The starting design was a 115-residue nanobody (VHH), modelled against a YybH family protein from Sphingorhabdus sp. and touching it through all three CDR loops.

Target sequence: MVAYRLEATVSKEVEAGLRTYRKREREAYNASDLRMVDNFCSDVILASHGLPTMNGHEEIRAFFKKLWVEHRAAMEEVVDETVYEAGDLLIITGRFRLKITVKASGEVTYDNGRMLVVLKRNAVGDYELFREAALDNPAS

Starting nanobody: EVQLVESGGGLVQAGESLRLSCAASGSTDGIKQMGWYRQPPGKQREGVAAIYLGSVIDYAESVKGRFAISKANAKNTVYLQMNSLRPEDTAVYYCKVVRRSRDYWGQGTQVTVSS

Predicted structure:
Amino acid sequence: MVAYRLEATVSKEVEAGLRTYRKREREAYNASDLRMVDNFCSDVILASHGLPTMNGHEEIRAFFKKLWVEHRAAMEEVVDETVYEAGDLLIITGRFRLKITVKASGEVTYDNGRMLVVLKRNAVGDYELFREAALDNPAS
Amino acid sequence: EVQLVESGGGLVQAGESLRLSCAASGSTDGIKQMGWYRQPPGKQREGVAAIYLGSVIDYAESVKGRFAISKANAKNTVYLQMNSLRPEDTAVYYCKVVRRSRDYWGQGTQVTVSS
């Protein structure tokens, strides 16, 4: 199974940039690497139902530092279902599946969700996370 | 469905302690958050303490160092230990569980702290 899938038609330049962003995201997340925030805008906001809203790199780093003490997580599937280009922004809807493992017991659970993601192209042409809202999928 | 049963409220003097408990039953897989909110008289409900994803603990600034949230392994029960209580902690305290994009609330328990 391919970990990332793009189901929308976009220009070759946008596709390459998006694939680069998703690869960096997956690699940092799967390695529990707090440098994942280097792929985010300095004024990034993450808003997920059931989790605290996180503003900026420090709040995100602090949350994941605590989470990754007791858990290992992997992005098992990410699907970008729609992509809308608005200047330097990509507005994306999609779905994801995370595999979450409790380190002490080896117990595994899955987090299936849907997302609205806004990426912003920086001065050197790379996409960075600007805004993300995530919800759980209904029971699947 | 998730069912929540709260206990432990009451009337106490300032400086005393109380422990609240909340037991979750029913469908408890996929819980993202277990926590406590409170509604002071005449005010909006506000967050007090939460455990996210089973391990990340957060507190409202006004209760840090005085309140401690914990959970019992294998029982889906969350506790709020409230020490050094103040009159401004007077509120109805609600247990909250977030499961699969649904919020579940307890019935609320009154905590009254007299000076």
């Amino acid at each position: 199974m391919v970990a990332y899938r793009l189901e929308a038609t976009v220009s070759k330049e946008v596709e390459a940039g998006l694939r680069t962003y998703r690869k960096r995201e997956r690699e940092a997340y799967n390695a529990s690497d707090l440098r994942m925030v280097d792929n985010f805008c300095s004024d990034v906001i993450l808003a997920s139902h059931g989790l605290p809203t996180m503003n900026g790199h420090e709040e995100i780093r602090a949350f994941f530092k605590k989470l990754w003490v007791e858990h290992r997580a992997a992005m098992e599937e990410v699907v970008d279902e729609t992509v809308y280009e608005a200047g330097d922004l990509l507005i994306i809807t999609g779905r994801f599946r995370l595999k979450i493992t409790v380190k002490a017991s080896g117990e595994v659970t899955y987090d299936n969700g849907r997302m609205l993601v806004v990426l912003k192209r920086n001065a050197v042409g790379d996409y960075e996370l600007f805004r993300e809202a995530a919800l759980d999928n209904p029971a699947s | 469905e998730v069912q929540l049963v709260e206990s432990g409220g009451g009337l106490v003097q300032a400086g005393e302690s109380l422990r609240l408990s909340c037991a979750a039953s029913g469908s408890t897989d996929g819980i993202k958050q277990m926590g406590w909110y409170r509604q002071p008289p005449g005010k909006q409900r506000e967050g007090v303490a939460a455990i996210y994803l089973g391990s990340v603990i957060d507190y409202a600034e006004s209760v840090k160092g005085r309140f401690a949230i914990s959970k019992a392994n294998a029982k889906n029960t969350v506790y709020l230990q409230m020490n050094s209580l103040r009159p401004e902690d007077t509120a109805v305290y609600y247990c909250k569980v977030v499961r699969r994009s649904r919020d579940y609330w307890g019935q609320g328990t009154q905590v009254t702290v007299s000076s």

Numbering is sequential along each chain and follows no antibody scheme. All structures and binding effects were computed, not measured.

In CDR2, Tyr52, Leu53 and Val56 covered a largely nonpolar target patch formed by Gly50, Leu51, Pro52, Phe63, Lys66 and Leu67. Neighbouring Ser55 lay against target Glu70 and hydrogen-bonded to His71. In CDR3, Val98 rested on target Gly50, while Ser101 and Asp103 hydrogen-bonded to the target's Asp136 backbone and His49, respectively. Lys32 in CDR1 formed a salt bridge with target Asp136. Each candidate was made from the best design so far, called the parent.

## Candidate 1: Y52A/V98P

Y52A/V98P gave much lower predicted affinity and was discarded. The nanobody could not be placed reliably. Alanine removed the ring covering target Gly50, Leu51, Pro52 and Phe63, and proline may have distorted CDR3 beside Gly50; either could have been responsible.

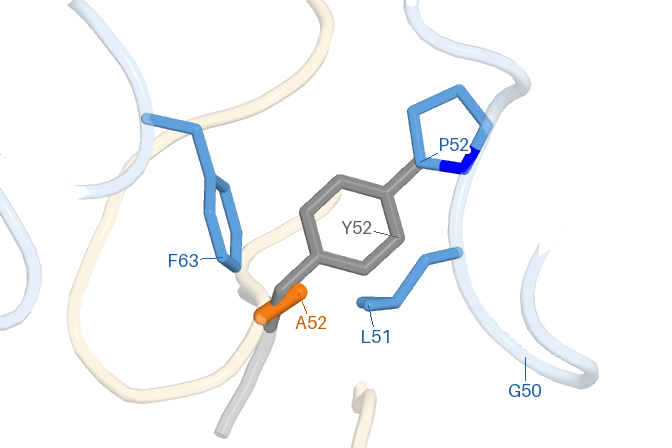
Y52A near target Gly50, Leu51, Pro52 and Phe63, with the old side chain gray, the new one orange and target residues blue. Dashes in these pictures mark polar contacts in a single prediction; the text goes by what most predictions agree on, which may be fewer bonds.

## Candidate 2: K32Q

K32Q left predicted binding essentially unchanged, and the parent was retained. Glutamine gave up the salt bridge to target Asp136 and only grazed His49 and Gly50, suggesting that this charge pair contributed little.

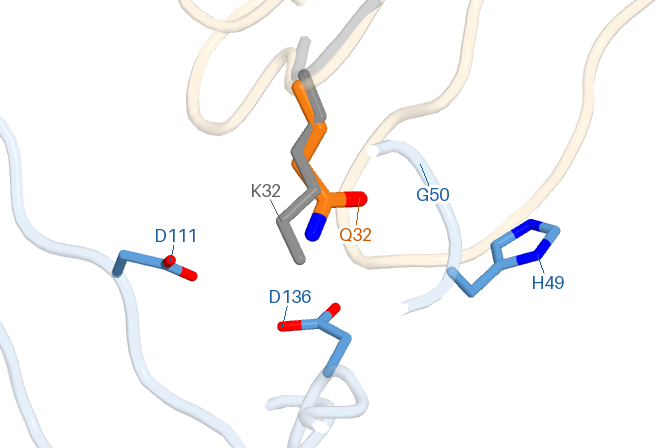
K32Q with target His49, Gly50, Asp111 and Asp136.

## Candidate 3: Y52N/V98T

With Y52N/V98T, computed binding went down sharply, and neither mutation was kept. No dependable binding mode emerged. Both mutations added polarity where the nanobody had packed against the target's Gly50 loop, which probably suited that surface poorly.

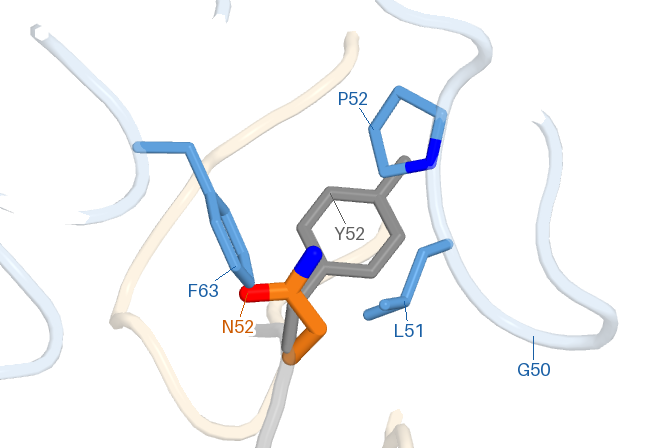
Y52N beside target Gly50, Leu51, Pro52 and Phe63.

## Candidate 4: V98T/S101T

V98T/S101T was inferior to the parent by the score and was dropped. Its position on the target was uncertain. Thr98 introduced a hydroxyl where valine had met target Gly50, and Thr101 added a methyl group where serine had bonded to the Asp136 backbone. Their effects could not be separated.

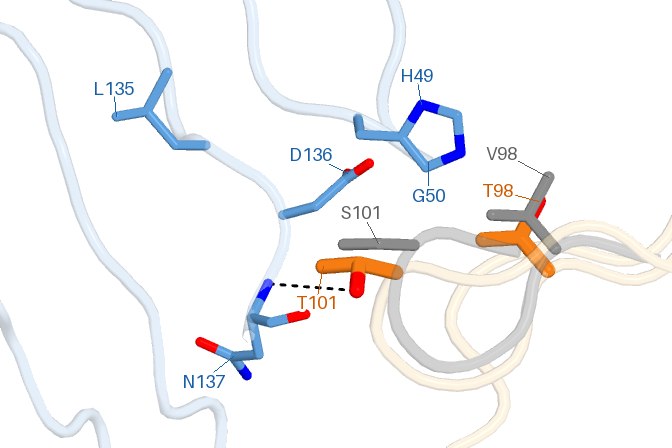
V98T/S101T with target His49, Gly50, Leu135, Asp136 and Asn137.

## Candidate 5: L53Y/S101Y

L53Y/S101Y gave higher predicted affinity, and this candidate became the parent. Tyr53 preserved leucine's contacts with target Leu51, Phe63 and Leu67 and also reached Ile100. It hydrogen-bonded to target Asp111 and, through its backbone, to His71.

Where serine had offered a hydrogen bond, Tyr101 settled against target His49, Phe96, Asp111 to Gly113 and Ala134 to Asp136. It too bonded to Asp111, and its backbone bonded to His49. Elsewhere, nanobody Lys32 gained packing against target Gly50 and Leu51, and nanobody Arg102 formed a salt bridge with Asp136. Tyrosine's broad ring and polar tip plausibly suited both sites, although neither mutation was tested alone.

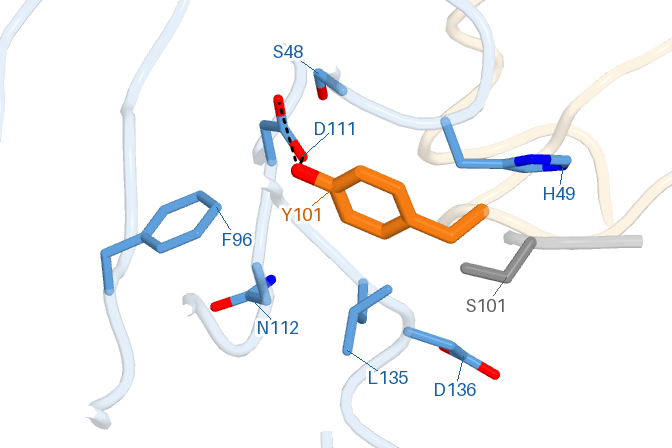
S101Y among target His49, Phe96, Asp111, Asn112, Leu135 and Asp136.

## Candidate 6: Y52N/D103E

Y52N/D103E greatly reduced predicted binding relative to the new parent and was rejected. The model found no convincing arrangement. Asparagine lacked the ring that had met target Phe63, while the longer glutamate may have disturbed the hydrogen bond from nanobody Asp103 to target His49.

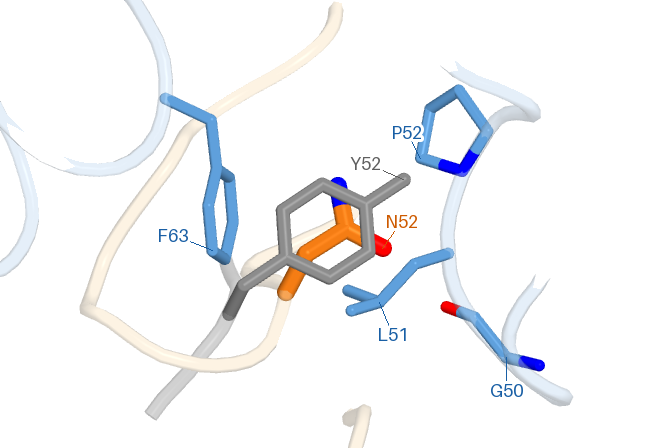
Y52N with target Gly50, Leu51, Pro52 and Phe63.

## Candidate 7: Y52R/Y101K

Y52R/Y101K was computed to be highly unfavorable, so the parent stood. No reliable complex was obtained. Flexible, charged chains replaced rings in both CDR2 and CDR3. Lysine could in principle pair with target Asp111 or Asp136, but any such attraction apparently failed to offset the combined loss of packing.

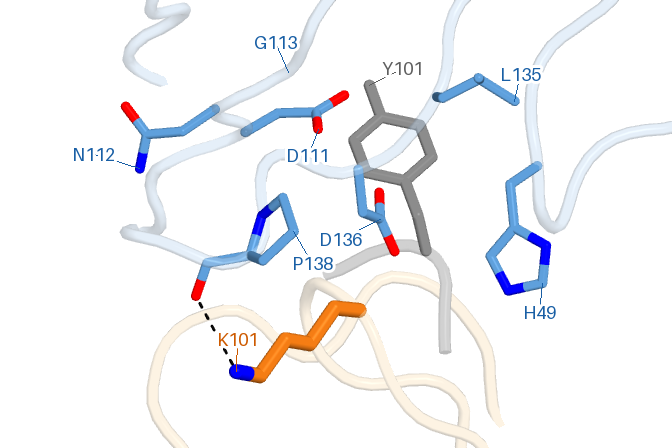
Y101K near target His49, Asp111, Leu135 and Asp136.

## Candidate 8: Y52D

Y52D alone made predicted affinity much lower and was not kept. Although its placement was unresolved, this candidate isolated position 52. A short carboxylate probably could not cover target Leu51, Pro52 and Phe63 as tyrosine had, and would be costly to bury there.

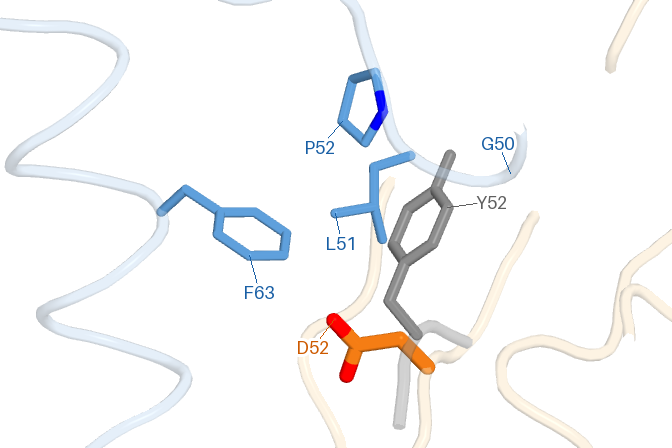
Y52D laid onto the parent's pose, with target Gly50, Leu51, Pro52 and Phe63.

## Candidate 9: D103Y

D103Y was far inferior by the score and was discarded. The ring lay against target His49 but lacked aspartate's hydrogen bond. The nanobody also lost Lys32 packing on target Gly50, the Gln33 hydrogen bond to that residue's backbone, and the Arg102 salt bridge to target Asp136. The added bulk may therefore have shifted both CDR1 and CDR3.

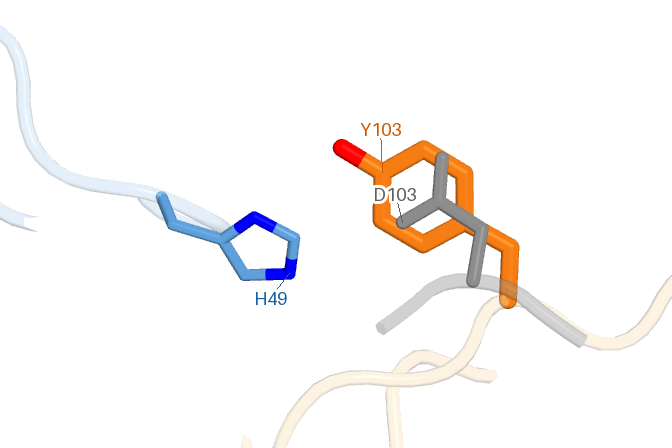
D103Y beside target His49.

## Candidate 10: V56R

After V56R, computed binding went down steeply, and valine was retained. The variant had no well-defined position on the target. Valine had fitted against Phe63, Lys66 and Leu67 on a target helix, where arginine may have been too large and repelled by Lys66.

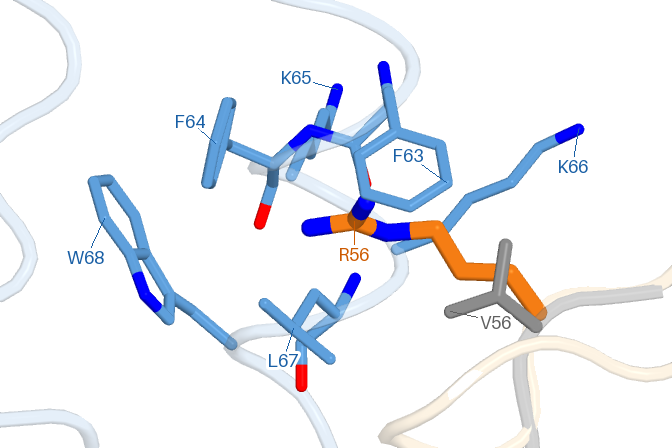
V56R laid onto the parent's pose, with target residues Phe63 to Trp68.

## Candidate 11: Y52I/S55K

Predicted binding for Y52I/S55K was greatly reduced, leaving the parent in place. Its contacts could not be assigned with confidence. Isoleucine was nonpolar but lacked tyrosine's flat ring, and lysine replaced a small residue lying against target Glu70. Any charge pairing with Glu70 was apparently insufficient, but the loss could not be traced to one mutation.

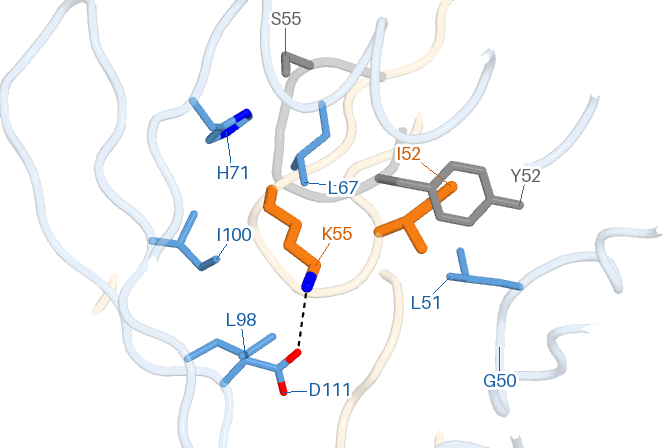
Y52I/S55K with target Gly50, Leu51, Leu67, His71 and Ile100.

## Candidate 12: D103Q

D103Q lowered predicted affinity and was rejected. Glutamine only brushed target His49, losing aspartate's hydrogen bond, and nanobody Gln33 again lost its bond to the Gly50 backbone. Polarity alone seemed insufficient; aspartate's length, charge or both probably mattered.

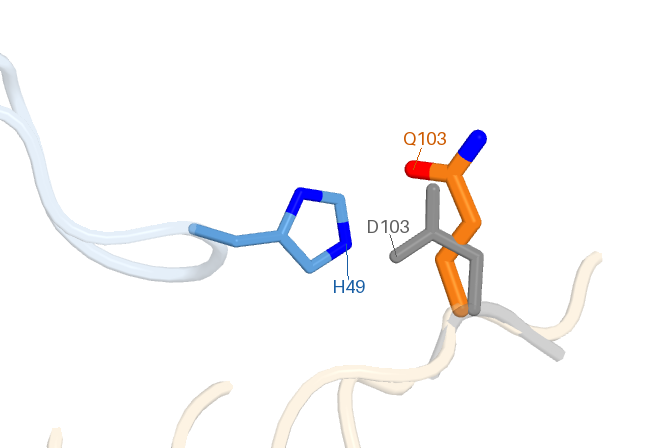
D103Q beside target His49.

## Candidate 13: Y53D/R102F

Y53D/R102F was computed to be strongly unfavorable and was dropped. No trustworthy placement resulted. Aspartate removed the ring contacting target Leu51, Phe63, Leu67 and Ile100 and may have repelled Asp111. Phenylalanine, meanwhile, could not maintain arginine's salt bridge with target Asp136.

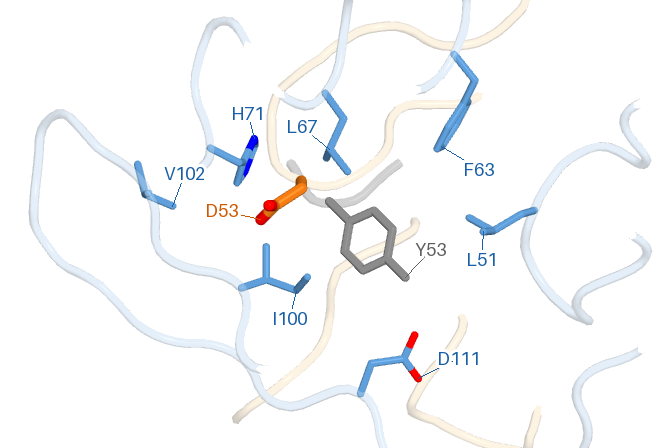
Y53D laid onto the parent's pose, with target Leu51, Phe63, Leu67, Ile100 and Asp111.

## Candidate 14: Y101W/D103E

With Y101W/D103E, computed binding went down, and the parent was kept. Tryptophan contacted target Asp136 and Pro138, bonding to Asp136 through its backbone, but lost most of tyrosine's packing and its bond to Asp111. Glutamate scarcely reached target His49. The nanobody also lost the Tyr53 contact with target Phe63 and the Arg102 salt bridge. The larger ring may have fitted poorly, though glutamate could have shared the blame.

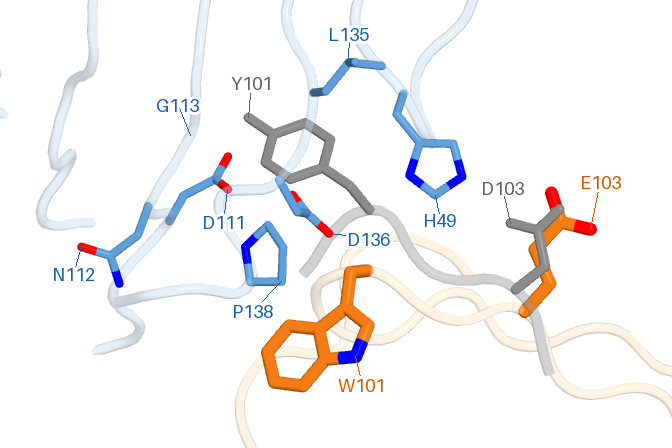
Y101W/D103E with target His49, Asp111, Asp136 and Pro138.

## Candidate 15: K32V

K32V improved predicted binding and was carried forward. In the parent, Lys32 had bonded to the target's His49 backbone, packed against Gly50 and Leu51, and formed a salt bridge with Asp111. Valine touched these residues only lightly, so its own contacts did not explain the gain. However, nanobody Asp29, Arg100 and Asp103 gained packing against target Thr109, Asn112 and His49, respectively. The smaller side chain may have let the loops settle closer.

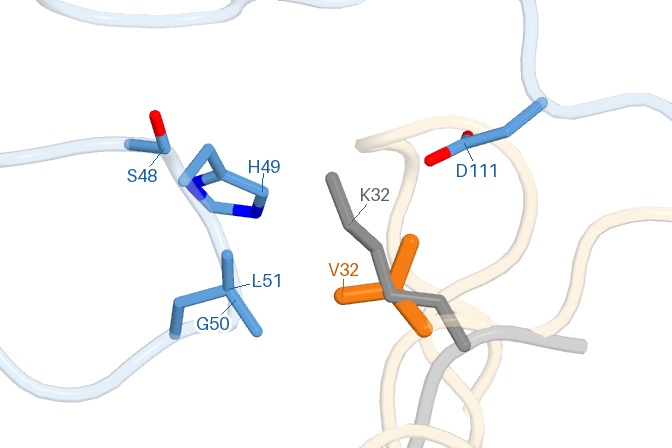
K32V with target Ser48, His49, Gly50, Leu51 and Asp111.

## The resulting design

The best design overall was candidate 15, carrying K32V/L53Y/S101Y. Its predicted affinity was much higher than that of the starting design, and its interface was modelled with moderate confidence.

Final sequence: EVQLVESGGGLVQAGESLRLSCAASGSTDGIVQMGWYRQPPGKQREGVAAIYYGSVIDYAESVKGRFAISKANAKNTVYLQMNSLRPEDTAVYYCKVVRRYRDYWGQGTQVTVSS

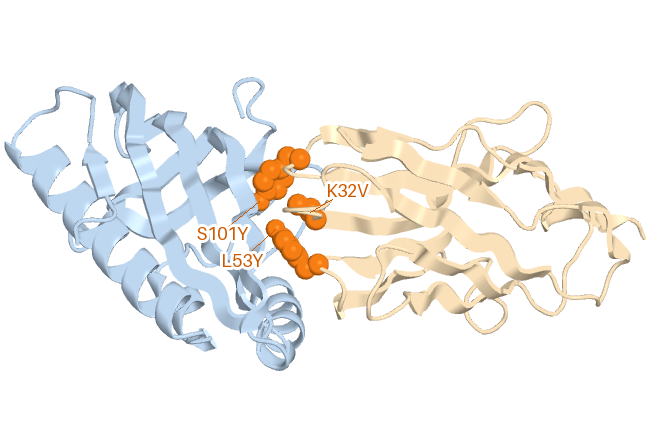
The whole final complex, with the target pale blue, the nanobody pale orange and the K32V/L53Y/S101Y side chains as orange spheres.

The predictions favored aromatic and compact nonpolar side chains over the target patch around Leu51, Phe63 and Leu67, supplied by nanobody Tyr52, Tyr53 and Val56, with Val98 on neighbouring target Gly50. They also favored nanobody Tyr101 against the target strands bearing Phe96, Asn112 and Leu135. Introduced together, Tyr53 and Tyr101 each combined packing with a hydrogen bond to target Asp111.

Around this core, the preferred design kept a short acid at nanobody position 103 for target His49 and arginine at 102 for Asp136, although that arginine was never tested alone. At position 32, valine was preferred to a salt-bridging lysine. The clearest things to avoid, each computed as a single mutation, were aspartate at 52, arginine at 56, and tyrosine or glutamine at 103. More broadly, every candidate that replaced an interface tyrosine had lower predicted affinity.